The binder covers a largely greasy, helical surface on a DUF423-domain-containing protein from Monodopsidaceae. A run of mostly nonpolar side chains forms the main strip, with a second helical stretch alongside. The binder is a 91-residue helical miniprotein that lays its first and third helices against this surface.

Target sequence: MVFQALGGISMATSVGLGAYGAHGLASRLKELEKAQIPPASTTASPHEVWSRANAYQQLHSLGLLLTPLLSQPHSKLRALAGFSFSSGIVLFSGGLYAATWTGNRQLSSGAPFGGVAFMIGWVALAVARRRPLSTPKPAL

Starting binder sequence: SKELKRIAKKIGKLFKKGFKAMNDPDPKKAIKGIKKIIDEIDDVLEELAKVDEDPDIKLVLHVILLLLKGLMQQALAAKEAEAAAQAAAHN

Predicted complex (target, then binder):
Amino acid sequence: MVFQALGGISMATSVGLGAYGAHGLASRLKELEKAQIPPASTTASPHEVWSRANAYQQLHSLGLLLTPLLSQPHSKLRALAGFSFSSGIVLFSGGLYAATWTGNRQLSSGAPFGGVAFMIGWVALAVARRRPLSTPKPAL
Amino acid sequence: SKELKRIAKKIGKLFKKGFKAMNDPDPKKAIKGIKKIIDEIDDVLEELAKVDEDPDIKLVLHVILLLLKGLMQQALAAKEAEAAAQAAAHN
């Protein structure tokens, strides 16, 4: 229940953030340039960083929606997957958005840990994919 | 199980230590801290190997430790490259 709600809300906000990346971010970058604040990343453009953050938010919002579908209620693996995806979105995508928007590279310092959190979430779902091992009965 | 819970708490502490070490502004302190964390991860992997219960949770904790170790090893390589470049700039 909670992970379905978090995934839906996160996906909805990712659409708005994607639109901002396409239509609003350039104006913000001009403000930073006028303030003599260099881009936070030295290896990718601000638009590339924003798009990566957005894509990973959307992918792992789907991971949150899948969490209750691919795991048993009240299982530790469900909780691990949902927490890992949620914290991954905050650390990776949230950090990259914040660093890009402010020019402050330190706000993205958790992003590598967000990437690890994403991987943990997928591993937890892979292990939790099992349904009860009883023989399924045919539907009548 | 109590043993897996204790190991999970150690893993959480290792994540905190890793975050702090990677963000230390002194590359030499960061390198030293990251190397220590890698050694601690190996110690926890040995502790986990002795646990004889809850095989699904044990597998997940094992993978978490390996993922953290990989992240720390990548961070170590990056910090060592920074230190080498800094030393070359002074020569």
């Amino acid at each position: 229940m909670v992970f379905q709600a978090l995934g839906g809300i996160s996906m909805a906000t990712s659409v708005g953030l994607g639109a901002y990346g396409a239509h609003g971010l350039a104006s913000r970058l001009k403000e930073l340039e006028k303030a003599q604040i260099p881009p936070a990343s030295t290896t990718a453009s601000p638009h590339e960083v924003w798009s990566r953050a957005n894509a990973y938010q959307q992918l792992h919002s789907l991971g949150l929606l899948l969490t209750p579908l691919l795991s048993q209620p009240h299982s530790k693996l469900r909780a691990l997957a949902g927490f890992s995806f949620s914290s991954g979105i905050v650390l990776f995508s949230g950090g990259l958005y914040a660093a890009t928007w402010t020019g402050n590279r330190q706000l993205s310092s958790g992003a590598p840990f967000g990437g690890v959190a994403f991987m943990i979430g997928w591993v937890a779902l892979a292990v939790a994919r099992r349904r009860p091992l009883s023989t399924p009965k045919p539907a009548l | 199980s109590k043993e897996l819970k204790r190991i999970a708490k150690k893993i959480g502490k290792l994540f905190k230590k890793g975050f702090k070490a990677m963000n230390d502004p002194d590359p030499k302190k960061a390198i030293k801290g990251i190397k220590k964390i890698i050694d601690e991860i190996d110690d926890v992997l040995e502790e986990l190997a002795k646990v004889d219960e809850d095989p699904d949770i044990k597998l997940v904790l094992h993978v978490i430790l390996l993922l953290l170790k990989g992240l720390m090893q990548q961070a170590l390589a990056a910090k060592e490259a920074e230190a080498a470049a800094q030393a070359a700039a002074h020569n």

All structures here are predicted, and every verdict on binding comes from scoring their interfaces, not from measurement.

At the outset, binder helix 1 sets F15, F19 and M22 around target F113. Binder helix 3 follows the strip, with L71 and M72 at the F113 end, L67 on target M119, I64 on I120, V63 on V123, and D56 and V60 on V127. Binder I57 reaches across to target L77. Each design below is made from the best design so far and compared with it.

## Design 1: position 19

Changing F to G at position 19 is predicted to impair binding severely. In helix 1, the original ring lies against target S109, G110 and F113. Without it, the binder cannot be placed reliably on the target. Glycine probably leaves that patch uncovered, and its flexibility may also weaken the helix. F19 stays.

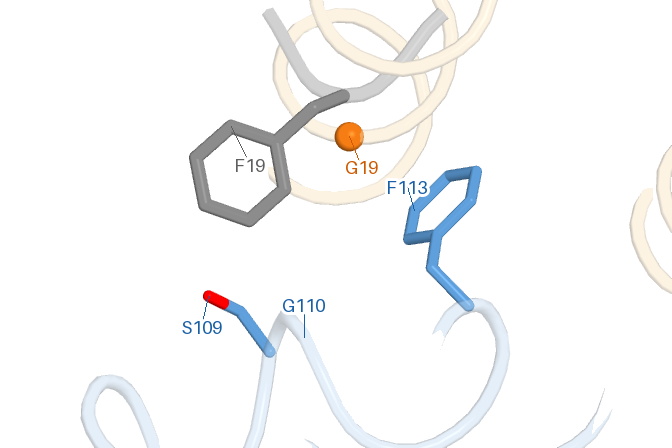
F to G at binder position 19 beside target S109, G110 and F113, with the old side chain in gray, the new in orange and target residues in blue. These views use one predicted model apiece and draw its polar contacts as dashes; some don't hold up in repeat predictions, and the text doesn't count them.

## Design 2: positions 15 and 71

F to L at position 15, together with L to A at position 71, is far inferior by the score. Binder F15 rests on target F113 and V116, while L71 meets the same pair and P112 from helix 3. Both replacements are smaller, which plausibly hollows out this shared cluster. No dependable bound arrangement emerges, and the effects of the two substitutions cannot be separated.

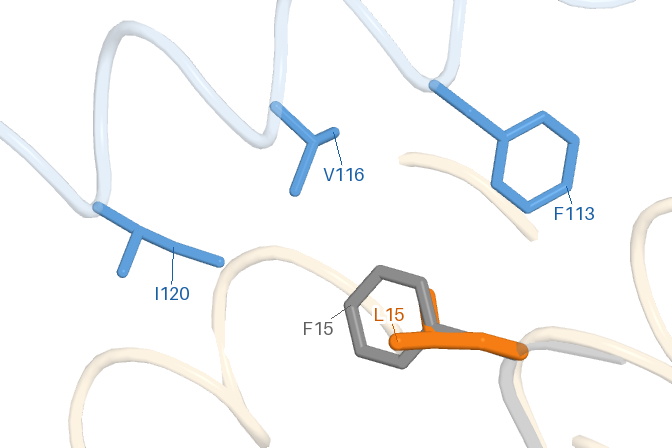
F to L at position 15, with the variant overlaid on the earlier design's pose, near target F113, V116 and I120.

## Design 3: positions 15 and 63

The calculation strongly disfavors F to M at position 15 combined with V to L at position 63. Methionine replaces a rigid ring with a flexible chain beside target F113 and V116, and leucine adds bulk where valine meets target V123. The binder's position becomes uncertain even though both sites remain greasy, suggesting that shape matters at one or both.

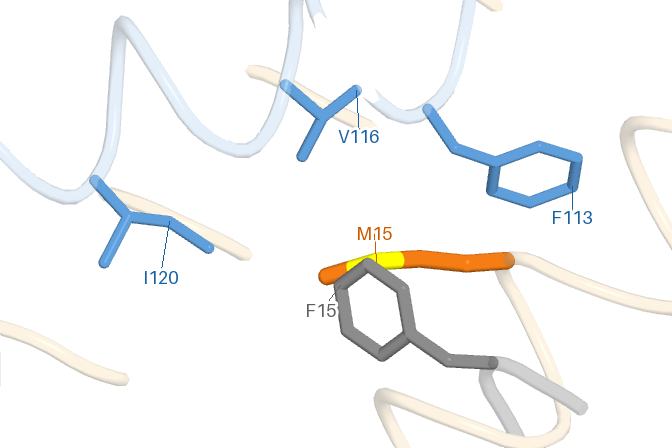
F to M at position 15, shown with target F113, V116 and I120.

## Design 4: position 67

Swapping L to I at position 67 is predicted to weaken binding sharply. The leucine in helix 3 sits against target M119, and with isoleucine the model finds no trustworthy fit. The two are the same size, but isoleucine branches closer to the backbone, which may crowd its neighbors or spoil its reach to M119. The leucine is retained.

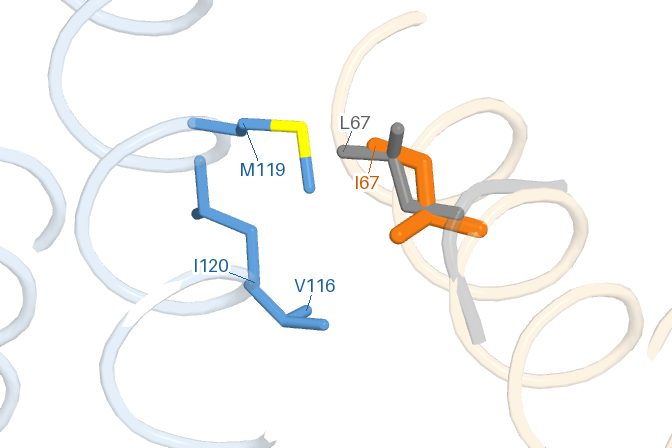
L to I at position 67, near target V116, M119 and I120.

## Design 5: positions 15, 63, 68 and 71

This design changes F to M at position 15, V to T at position 63, L to I at position 68 and L to E at position 71, and it is far inferior by the score. It has no convincing docked structure. Threonine brings a hydroxyl to target V123, and glutamate brings a charge to the nonpolar pocket of P112, F113 and V116. Either could be costly, as could losing the F15 ring. Binder L68 only grazes F113 beforehand, but no single substitution can be blamed or cleared.

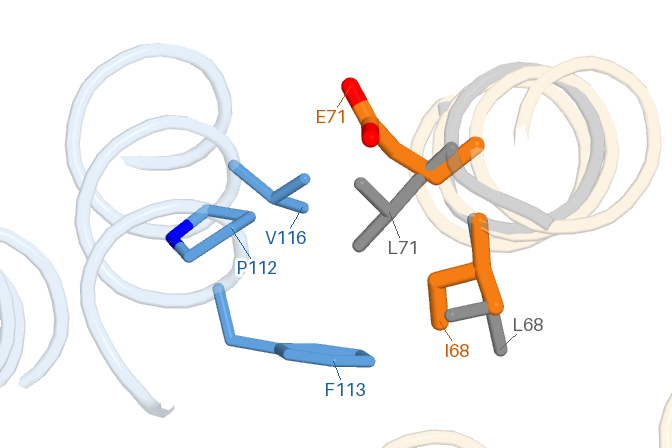
L to E at position 71 and L to I at position 68, with target P112, F113 and V116.

## Design 6: position 18

Changing G to A at position 18 is predicted to improve binding greatly. The glycine in helix 1 hardly reaches target F113, whereas alanine's methyl group settles against the ring. It likely fills a small gap, and alanine also supports a helix better than glycine does. This becomes the best design so far.

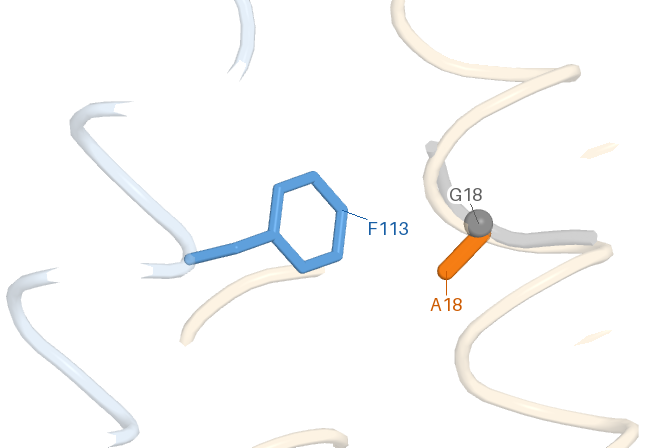
G to A at position 18, next to target F113.

## Design 7: positions 15 and 22

F to Y at position 15 with M to I at position 22 is disfavored by the calculation. Tyrosine still contacts target F113 and V116, isoleucine still contacts F113, and binder L67 even gains a contact with V116. The contacts therefore do not explain the decline. A hydroxyl in greasy surroundings or a branched residue in the helix may be responsible, and neither substitution is kept.

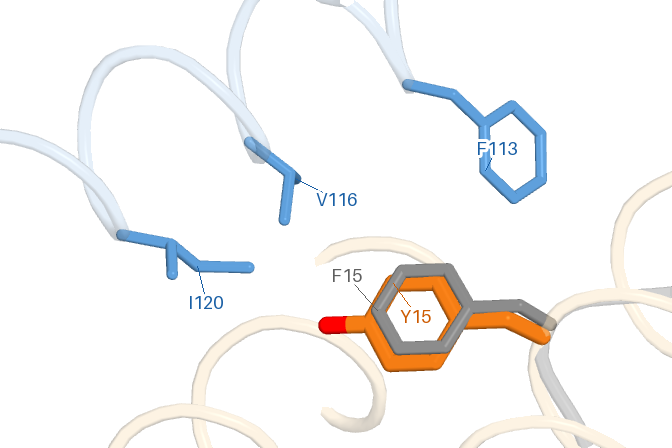
F to Y at position 15, alongside target F113, V116 and I120.

## Design 8: position 15

On its own, F to H at position 15 is predicted to impair binding heavily. The phenylalanine's fit against target F113 and V116 gives way to a complex too uncertain to interpret. Histidine is aromatic too, but smaller and much more polar, so this site appears to need a hydrophobic surface and not just any ring.

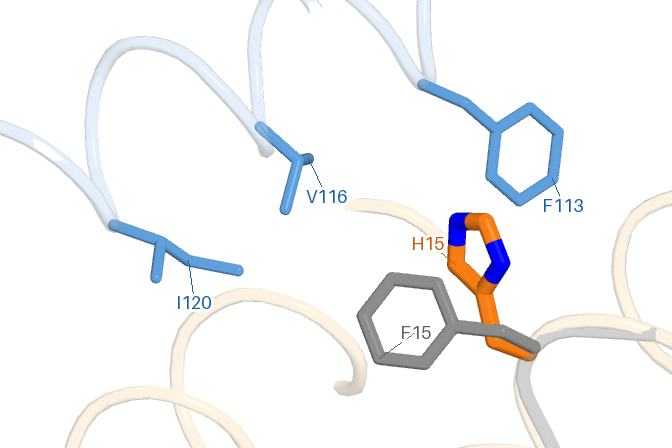
F to H at position 15, with the variant superimposed on the earlier design's pose, near target F113, V116 and I120.

## Design 9: positions 5 and 22

Pairing K to D at position 5 with M to F at position 22 gives a design that is superior by the score. Binder K5 has no lasting contact with the target, but the oppositely charged aspartate forms a salt bridge with target K76. F22 takes over methionine's contact with target F113, now ring against ring.

Nearby, binder N23 gains a hydrogen bond to target S109 and M72 makes contact with F113, while F15 loses its contact with that ring. The gain belongs to the pair, and both substitutions are carried forward.

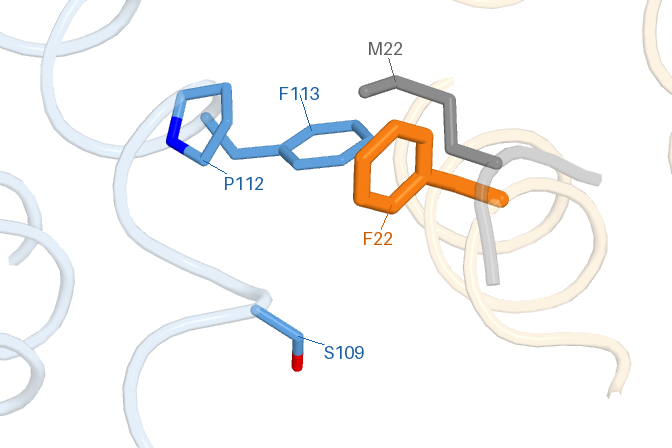
M to F at position 22, with target S109, P112 and F113.

## Design 10: positions 46 and 54

E to A at position 46 and D to E at position 54 leave the score essentially unchanged. Position 46, in helix 2, makes no consistent target contact with either residue. The longer glutamate in the loop at 54 just brushes target K76, apparently too lightly to matter. The pair is not adopted here.

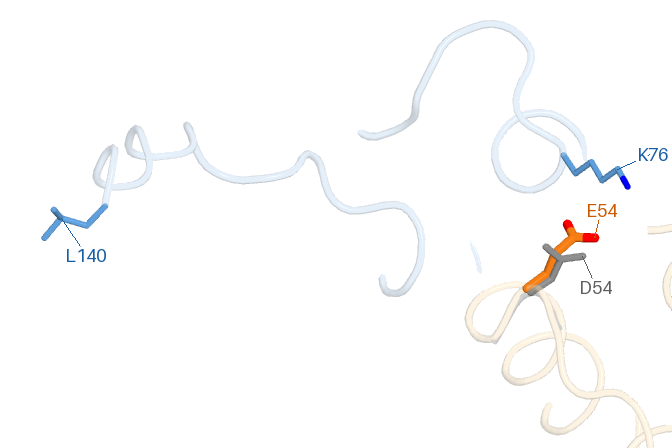
D to E at position 54, shown with target K76 and L140.

## Design 11: positions 18 and 22

The calculation is about indifferent to A to S at position 18 combined with F to M at position 22. Both new residues still lie against target F113. Binder F15 regains its contact with that ring, while N23 loses its hydrogen bond to target S109, and these changes may offset each other. As a pair, a small polar residue at 18 and a flexible greasy one at 22 are tolerated, but A18 and F22 remain.

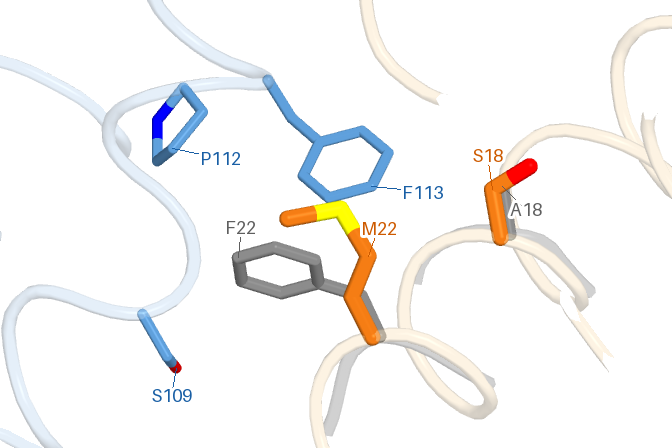
F to M at position 22 and A to S at position 18, near target S109, P112 and F113.

## Design 12: position 56

D to N at position 56 is far inferior by the score. The aspartate in helix 3 rests against target V127, and asparagine makes only glancing contact. That seems a small change for so large a drop. The lost negative charge may matter, since target R130 and R131 lie nearby, although no salt bridge to them is established. Aspartate stays.

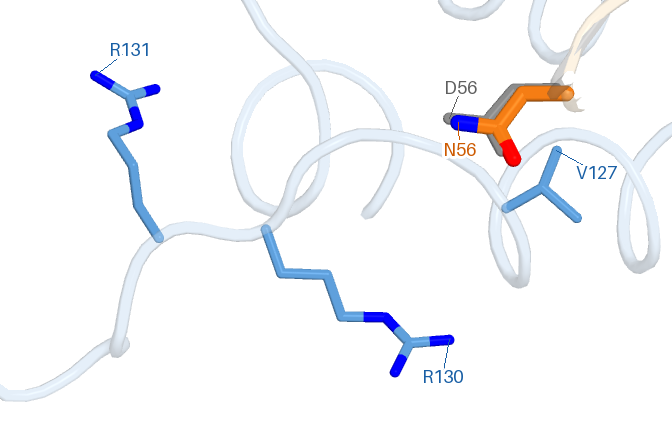
D to N at position 56, with target V127, R130 and R131.

## Design 13: positions 46, 54, 59 and 78

Together, E to A at position 46, D to E at position 54, L to F at position 59 and A to E at position 78 are predicted to improve binding. In helix 3, L59 scarcely reaches target V127, while the larger phenylalanine lies firmly against it. The other three positions have no persistent target contact before or after.

Since the substitutions at 46 and 54 make little difference in design 10, F59 is the likeliest source of the gain, though E78 cannot be excluded. All four enter the best design so far.

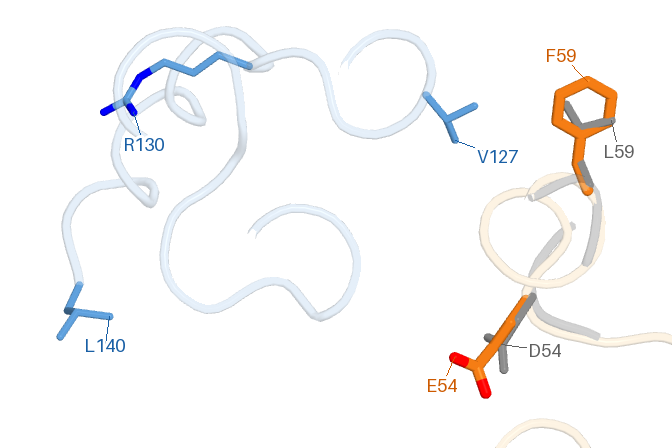
L to F at position 59 and D to E at position 54, with target V127, R130 and L140.

## Design 14: positions 1 and 19

S to E at position 1 plus F to L at position 19 is strongly disfavored by the calculation. At the binder's tip, glutamate turns a marginal contact with target K76 into a salt bridge. Leucine keeps the contact between position 19 and target F113, so the contacts alone give no reason for the loss. One possibility, consistent with the glycine result, is that position 19 needs the broad face of phenylalanine.

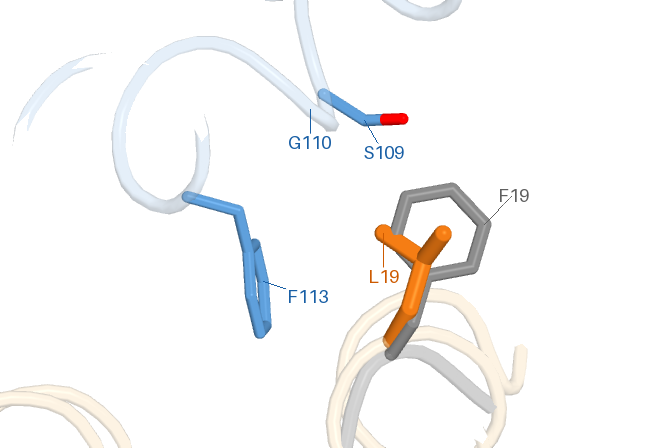
F to L at position 19, beside target S109, G110 and F113.

## Design 15: positions 35 and 58

With K to E at position 35 and K to H at position 58, predicted binding stays about level. Neither site, in helices 2 and 3 respectively, engages the target with its old or new residue, which probably explains the tolerance. Binder F22 picks up a contact with target S109 without evident benefit, and both lysines are kept.

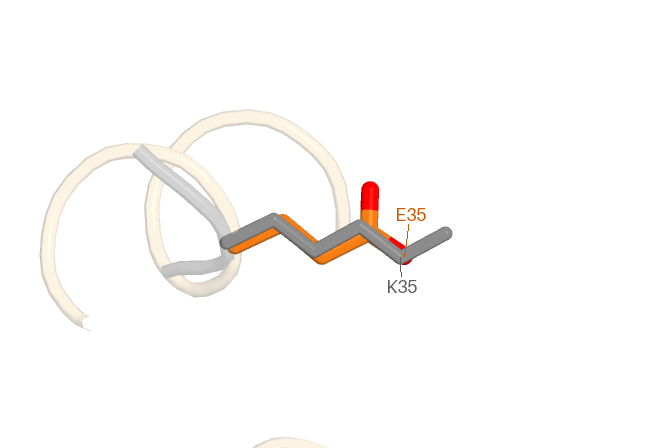
K to E at position 35, where no target residue is close enough to be drawn.

## Design 16: positions 5, 15, 59 and 71

Combining D to G at position 5, F to E at position 15, F to M at position 59 and L to N at position 71 is predicted to impair binding drastically. The binder no longer has a credible placement. These substitutions remove the acid that pairs with target K76 and the ring on V127. They also put a charge beside V116 and a polar amide into the pocket of P112, F113 and V116. Any of these could contribute.

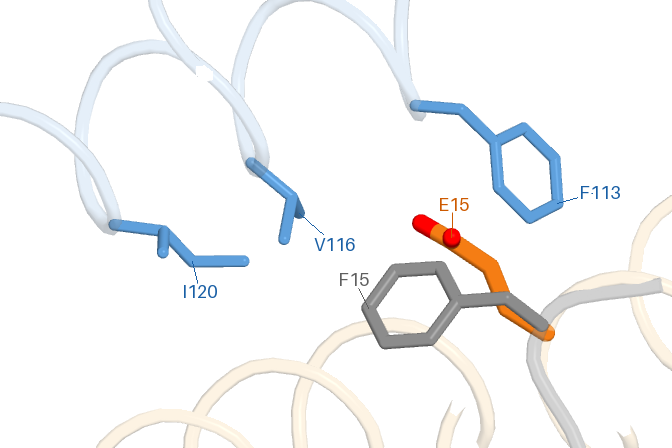
F to E at position 15, with the variant laid over the earlier design's pose, near target F113, V116 and I120.

## Design 17: position 1

By itself, S to E at position 1 is inferior by the score. Serine lightly touches target K76, and this time glutamate holds no steady contact at all, so the salt bridge of design 14 does not recur. The contacts leave the penalty largely unexplained. It is smaller than in design 14, suggesting that leucine at 19 adds to the loss there.

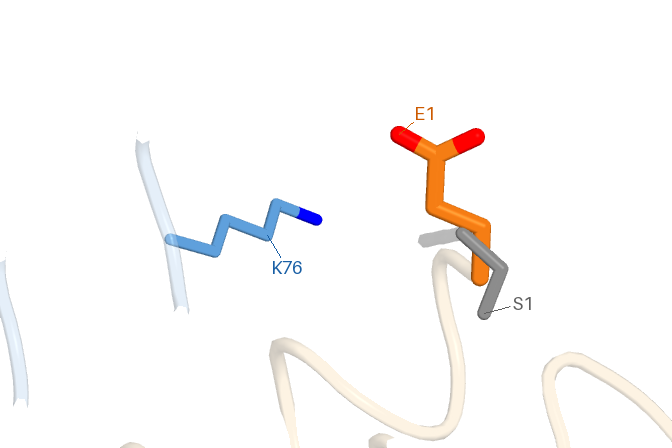
S to E at position 1, shown with target K76.

## The resulting binder

Design 13 is the best overall. It is far superior to the start by the score, and its interface is predicted with confidence. It carries D5, A18, F22, A46, E54, F59 and E78 in place of the starting residues.

Final binder sequence: SKELDRIAKKIGKLFKKAFKAFNDPDPKKAIKGIKKIIDEIDDVLAELAKVDEEPDIKFVLHVILLLLKGLMQQALAEKEAEAAAQAAAHN

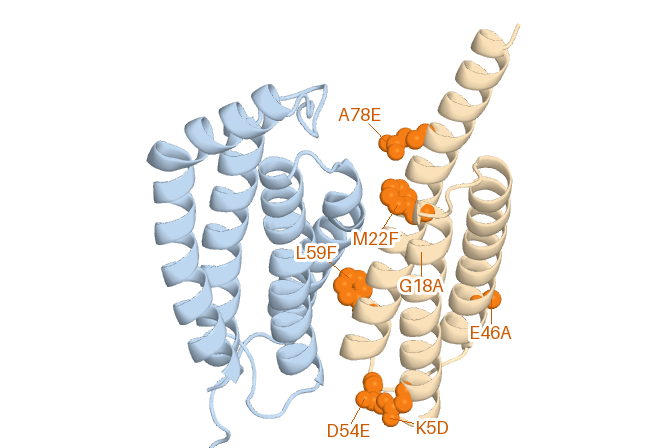
The whole final complex, with the target in pale blue, the binder in pale orange and side chains that differ from the start as orange spheres.

## What this target wants

The predictions favor a close, mostly nonpolar wrap around target F113, supplied by binder A18, F19, F22, L71 and M72. Alanine at 18 is the clearest single gain, and a small side chain there appears preferable to none. Phenylalanine is favored at 19, and also at 15 against target V116. Position 22 seems more forgiving, accepting methionine in one combination.

Along helix 3, the favored design keeps L67 on target M119, I64 on I120, V63 on V123, V60 on L77 and V127, and I57 against K76, though 57, 60 and 64 are never varied. At V127, the calculation prefers aspartate to asparagine at 56 and probably a large ring at 59. The polar edges carry a salt bridge from binder D5 to target K76 and a hydrogen bond from N23 to S109, neither tested in isolation.

The predictions argue against shrinking F19, swapping L67 for isoleucine, neutralizing D56 or adding glutamate at position 1. Every design with a smaller or more polar residue at 15 or 71 is also disfavored, although those at 71 always include other substitutions. Positions 35, 46, 54 and 58, which make little or no target contact, appear to leave the most room for change.